# Mutating a nanobody against a bacterial RNA-binding protein

The target was a bacterial RNA-binding protein, or possibly one domain of it. The site centered on a helix whose face combined small side chains (A51, A52, T55, G59) with the polar E54 and two leucines, L56 and L58. Nearby lay a loop carrying A48 and S49 and a strand carrying R11.

Target sequence: MTSENYLSQTRELAGVPVNVTSYKIGDRFYCHVSSVDPGATIARVEAASSAAAETLALGKAAARLSGKRG

Starting nanobody: QVQLAESGGGLVQPGGSLRLSCSASGGSFRIDVMGWYRQAPGKQRELVASILMFGPVITNYADSVKGRFTISRDNVEKRVYLEMNNLKPEDTAVYYCNAHIKNRGYWGQGTQVTVSS

All structures and binding effects described here came from prediction, not from experiment. Residues are numbered sequentially along each chain, not by an antibody scheme. Every mutation was in the nanobody, and each trial was made from, and compared with, the best design so far.

## Trial 1: D32G and I58K

In the starting nanobody, D32 of CDR1 rested against target L56, and I58 of CDR2 against target L58. The D32G and I58K pair was inferior by the score, and no reliable binding pose emerged. Removing one side chain and putting a charge beside a leucine could each have cost packing.

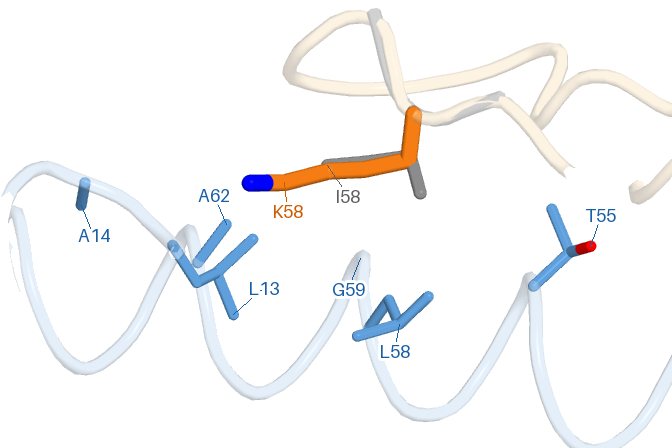
I58K overlaid on the earlier pose near target T55, L58 and A62, with the old side chain gray, the new one orange and target residues blue. These views use one predicted model apiece and draw its polar contacts as dashes; some don't hold up in repeat predictions, and the text doesn't count them.

## Trial 2: S50R and H100T

S50R replaced a CDR2 serine hydrogen-bonded to target T55. H100T replaced a CDR3 histidine that bonded to target S49 and lay against A52. The calculation disfavored the pair and left its placement uncertain. Arginine may have been too long, or threonine too short.

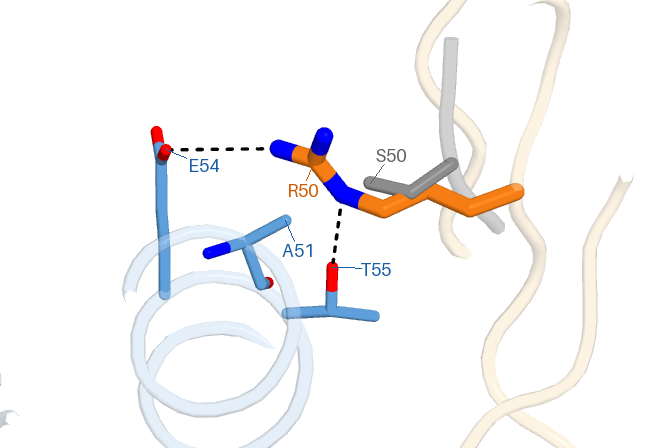
S50R beside target A51, E54 and T55.

## Trial 3: I58R and H100L

I58R altered the contact with target L58, and H100L the contacts with target S49 and A52. By the score, this variant was inferior. It had no dependable pose, and the effect of the added charge could not be separated from that of the lost histidine ring.

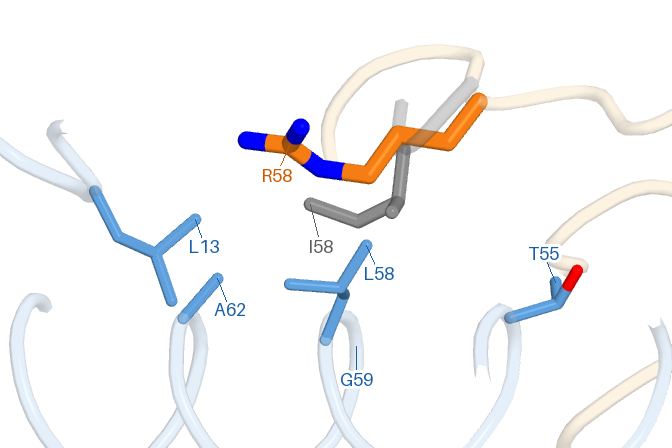
I58R near target T55, L58 and A62.

## Trial 4: L52H

L52 in CDR2 lay across target T55, L56 and G59. Changing it to histidine was disfavored by the calculation, which could not place the variant with confidence. A flat, polar ring probably suited this largely nonpolar patch less well than leucine.

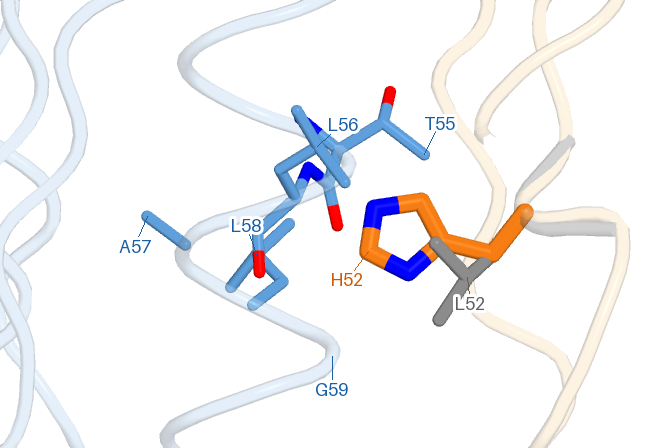
L52H overlaid on the earlier pose near target T55, L56 and G59.

## Trial 5: D32E and L52R

D32E lengthened the acid touching target L56, while L52R put a positive charge in place of the leucine spanning target T55, L56 and G59. The result was inferior by the score, with an unresolved binding mode. Burying arginine seemed a plausible cost, though D32E may have contributed.

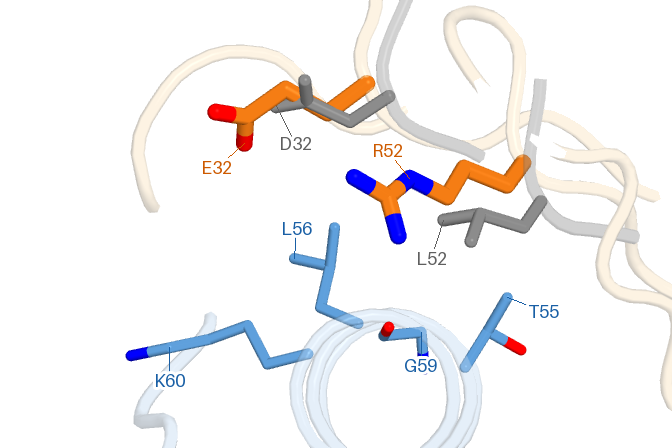
L52R and D32E near target T55, L56, G59 and K60.

## Trial 6: I58K

This time lysine replaced the isoleucine touching target L58 with no accompanying mutation. The calculation disfavored it and gave no trustworthy pose. I58K was thus enough to do harm without D32G, probably because a flexible, charged side chain made a poor partner for leucine.

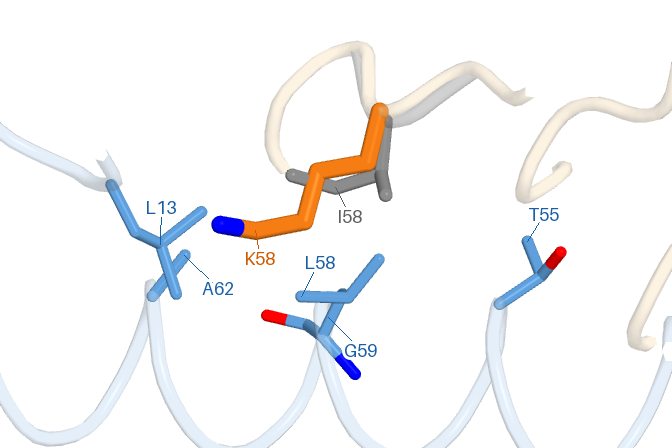
I58K overlaid on the earlier pose near target L13, T55 and L58.

## Trial 7: S50Y and I58M

S50Y put a large ring where serine bonded to target T55, and I58M put an unbranched side chain against target L58. Together they were inferior by the score, and their contacts could not be assigned reliably. Methionine kept position 58 nonpolar, which cast suspicion on tyrosine's bulk, but neither mutation was tested alone.

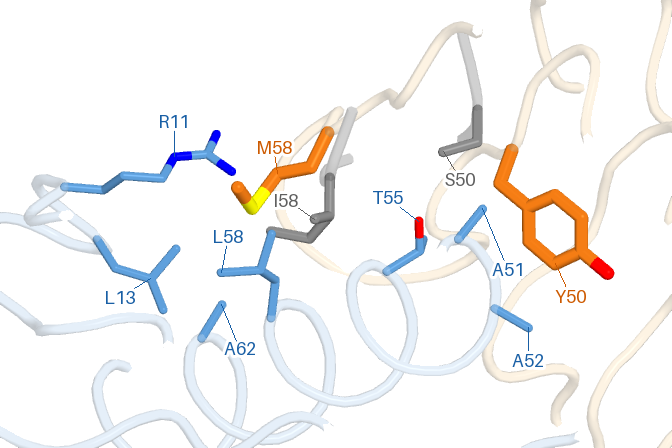
S50Y and I58M near target A51, T55 and L58.

## Trial 8: I51N and L52I

These mutations changed CDR2 neighbors: I51 only grazed target T55, whereas L52 covered T55, L56 and G59. The pair was disfavored by the calculation and had no convincing pose. Position 51 commonly faces a nanobody's core, so asparagine may have unsettled the loop, although isoleucine's different branching at 52 could also have mattered.

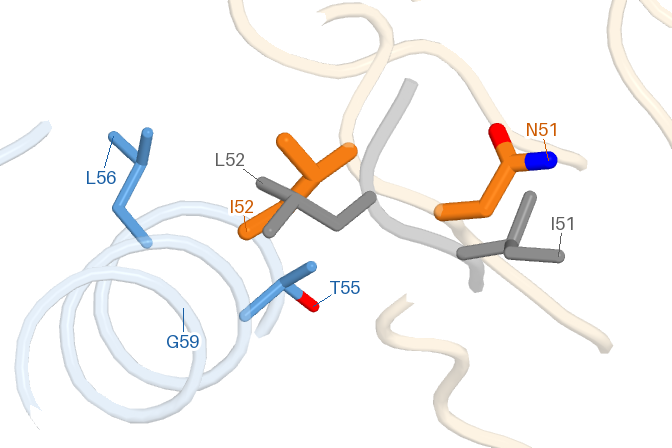
I51N and L52I near target T55, L56 and G59.

## Trial 9: V33S

V33 in CDR1 sat against target T55 and L56. Serine there proved inferior by the score, with no well-defined complex, and the starting nanobody remained the best design so far. The likely cost was the loss of valine's methyl groups against the helix.

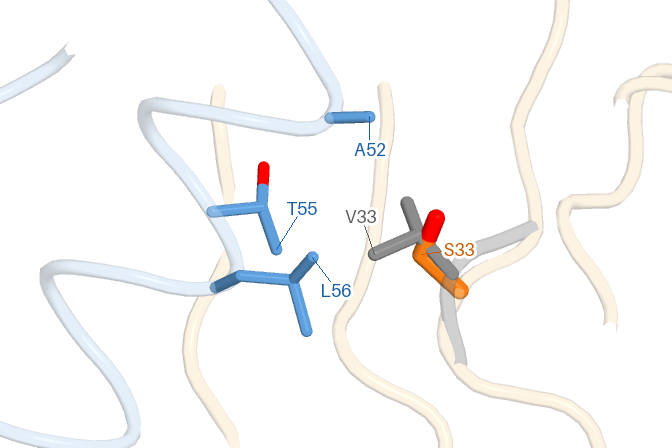
V33S overlaid on the earlier pose near target A52, T55 and L56.

## Trial 10: S50N

S50N exchanged the hydroxyl that bonded to target T55 for an amide. The calculation strongly favored it, and it became the best design so far.

N50 kept a hydrogen bond to T55 and added one to the backbone of target A51. Asparagine reaches slightly farther than serine and carries both a donor and an acceptor, which probably let it hold two points on the helix with little extra bulk.

The surrounding interface shifted too. Nanobody I58 gained contact with target T55, while H100 came against target A47 and traded its bond with S49 for one to the A48 backbone. Framework residue N60 lost its bond to target E54.

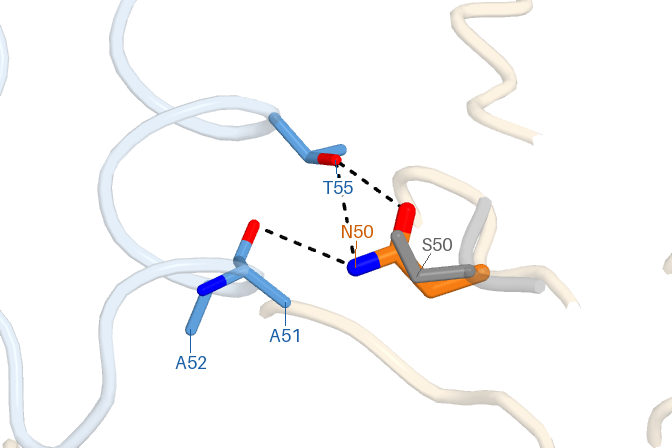
S50N beside target A51, A52 and T55.

## Trial 11: H100F and K102E

H100 now touched target A47, A48 and A52 and bonded to the A48 backbone, while its CDR3 neighbor K102 had no lasting target contact. The H100F and K102E pair was superior by the score and was carried forward.

F100 gave up the hydrogen bond but lay against target A47, S49, A52 and L56, and nanobody P56 gained contact with target A62. E102 made no persistent contact either. A nonpolar ring covering alanines and reaching a leucine was a plausible explanation, but the charge reversal at 102 could have shared the credit.

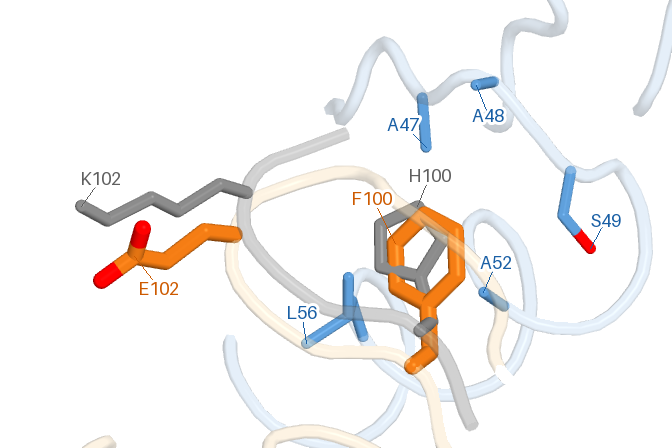
H100F and K102E, with target A47, S49, A52 and L56.

## Trial 12: L52S

At this stage nanobody L52 rested on target T55 and L56. Shrinking it to serine was strongly disfavored by the calculation, and the pose became uncertain. As with histidine, a polar replacement apparently could not supply leucine's packing.

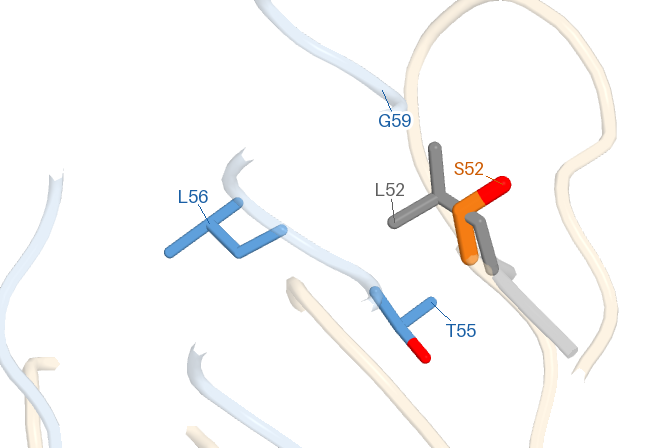
L52S near target T55, L56 and G59.

## Trial 13: N50S

N50S restored the original serine in place of the asparagine bonded to target T55 and the A51 backbone. The reversion was far inferior by the score and lacked a credible pose. The amide's second hydrogen bond seemed to remain important even with F100 and E102 present.

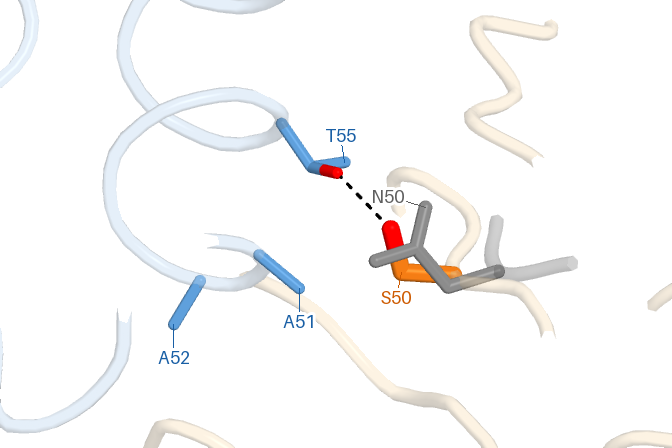
N50S beside target A51, A52 and T55.

## Trial 14: N103D

N103 in CDR3 touched target A47 and hydrogen-bonded to the A48 backbone. Aspartate in its place was favored by the calculation, making this variant the best design so far.

D103 kept the backbone bond and formed a salt bridge with target R28, on a strand. Nanobody F100 also gained contact with A48. Because aspartate is nearly the same shape as asparagine, it probably added a complementary charge without much disturbance to the loop.

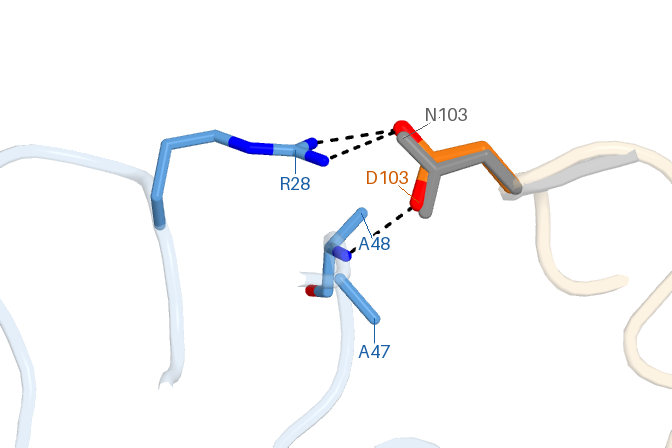
N103D beside target R28, A47 and A48.

## Trial 15: P56T

P56 in CDR2 leaned on target A62. Threonine left the score essentially unchanged and was not kept. The new side chain only brushed A62, suggesting that this contact contributed little to predicted binding.

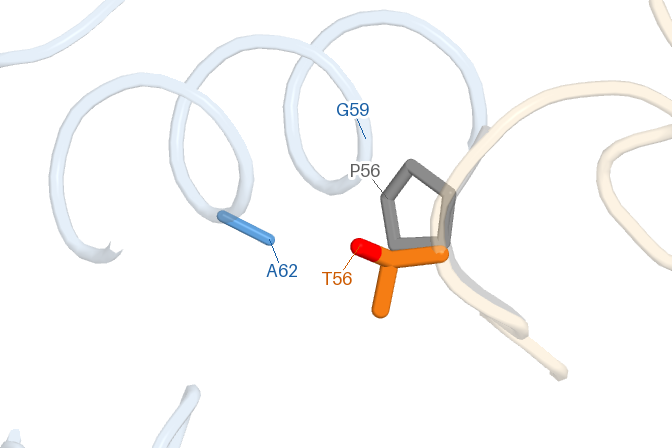
P56T near target G59 and A62.

## Trial 16: R30S and F54Y

R30S changed a CDR1 residue with no stable target contact, and F54Y added a hydroxyl to the CDR2 ring touching target L56. The calculation was indifferent to the pair, which was not adopted.

S30 made no lasting contact, and Y54 hardly reached L56. Nanobody V33 lost its contact with target A52, and nanobody L52 lost that with target L56. The contacts did not explain why these losses cost so little.

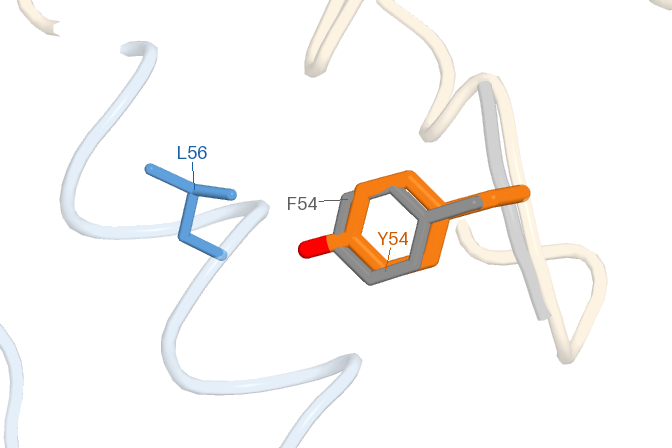
F54Y beside target L56.

## Trial 17: I58E

Nanobody I58 by now lay against target T55, L58 and G59. With glutamate there, the design was far inferior by the score and could not be positioned reliably. Since lysine had also been disfavored, the patch seemed to prefer nonpolar packing to a charge of either sign.

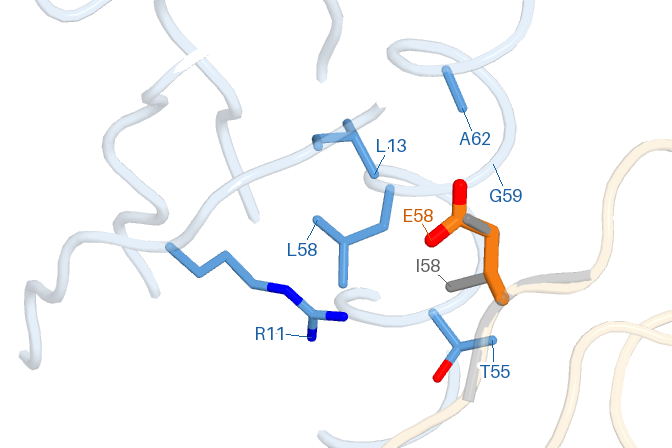
I58E overlaid on the earlier pose near target R11, T55, L58 and G59.

## Trial 18: F54Y and P56T

This trial combined F54Y, at the contact with target L56, and P56T, at the contact with target A62. The score was about level, and neither was retained. Y54 only skimmed L56, T56 had no steady partner, and nanobody V33 and L52 lost the same contacts as in trial 16. This part of CDR2 appeared tolerant of modest changes.

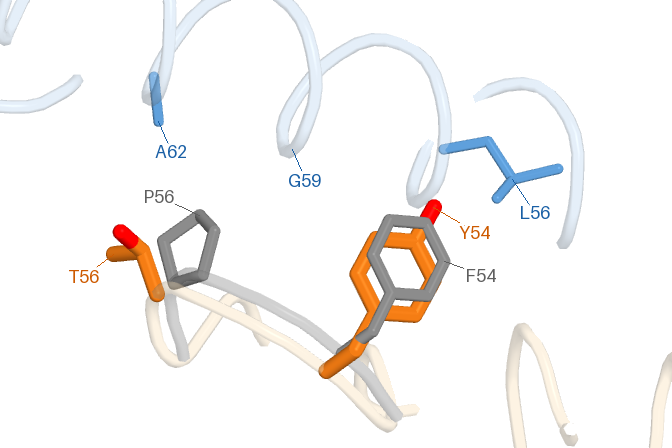
F54Y and P56T near target L56, G59 and A62.

## Trial 19: V33N

Nanobody V33 was nestled against target A52, T55 and L56. The calculation strongly disfavored asparagine here and found no secure pose. Together with V33S, this suggested a need for a nonpolar side chain: the amide that suited position 50 was a poor substitute for valine.

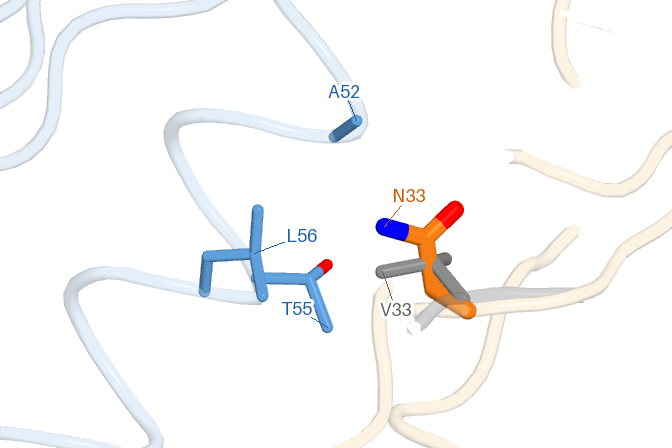
V33N overlaid on the earlier pose near target A52, T55 and L56.

## What the predictions favor against this target

The best design overall came from trial 14 and carried S50N, H100F, K102E and N103D. It was far superior to the starting nanobody by the score, and its interface was predicted with confidence.

Final nanobody: QVQLAESGGGLVQPGGSLRLSCSASGGSFRIDVMGWYRQAPGKQRELVANILMFGPVITNYADSVKGRFTISRDNVEKRVYLEMNNLKPEDTAVYYCNAFIEDRGYWGQGTQVTVSS

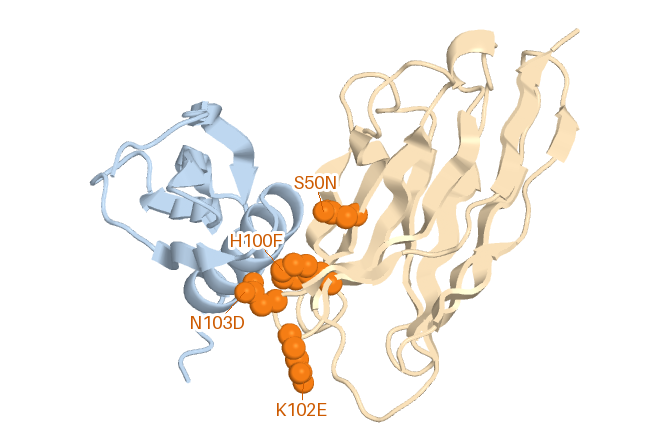
The whole final complex, with the target pale blue, the nanobody pale orange and side chains that differ from the start shown as orange spheres.

The predictions favor nonpolar cover for the target helix around T55, L56 and L58, supplied by nanobody V33, L52 and I58. They also favor F100 across target A47 to S49, A52 and L56, although that mutation was tested only alongside K102E.

Two polar nanobody positions complement this packing. Asparagine at 50 bonds to target T55 and the A51 backbone, and has the strongest support because it was tested in both directions. Aspartate at 103 pairs with target R28 while holding the A48 backbone. Nanobody positions 30, 54 and 56 appear more forgiving, at least toward the substitutions tried.

The predictions argue against polar replacements at nanobody positions 33 and 52, a charge of either sign at 58, and a return to serine at 50. Bulky residues at 50 also look risky, though they were tried only in pairs.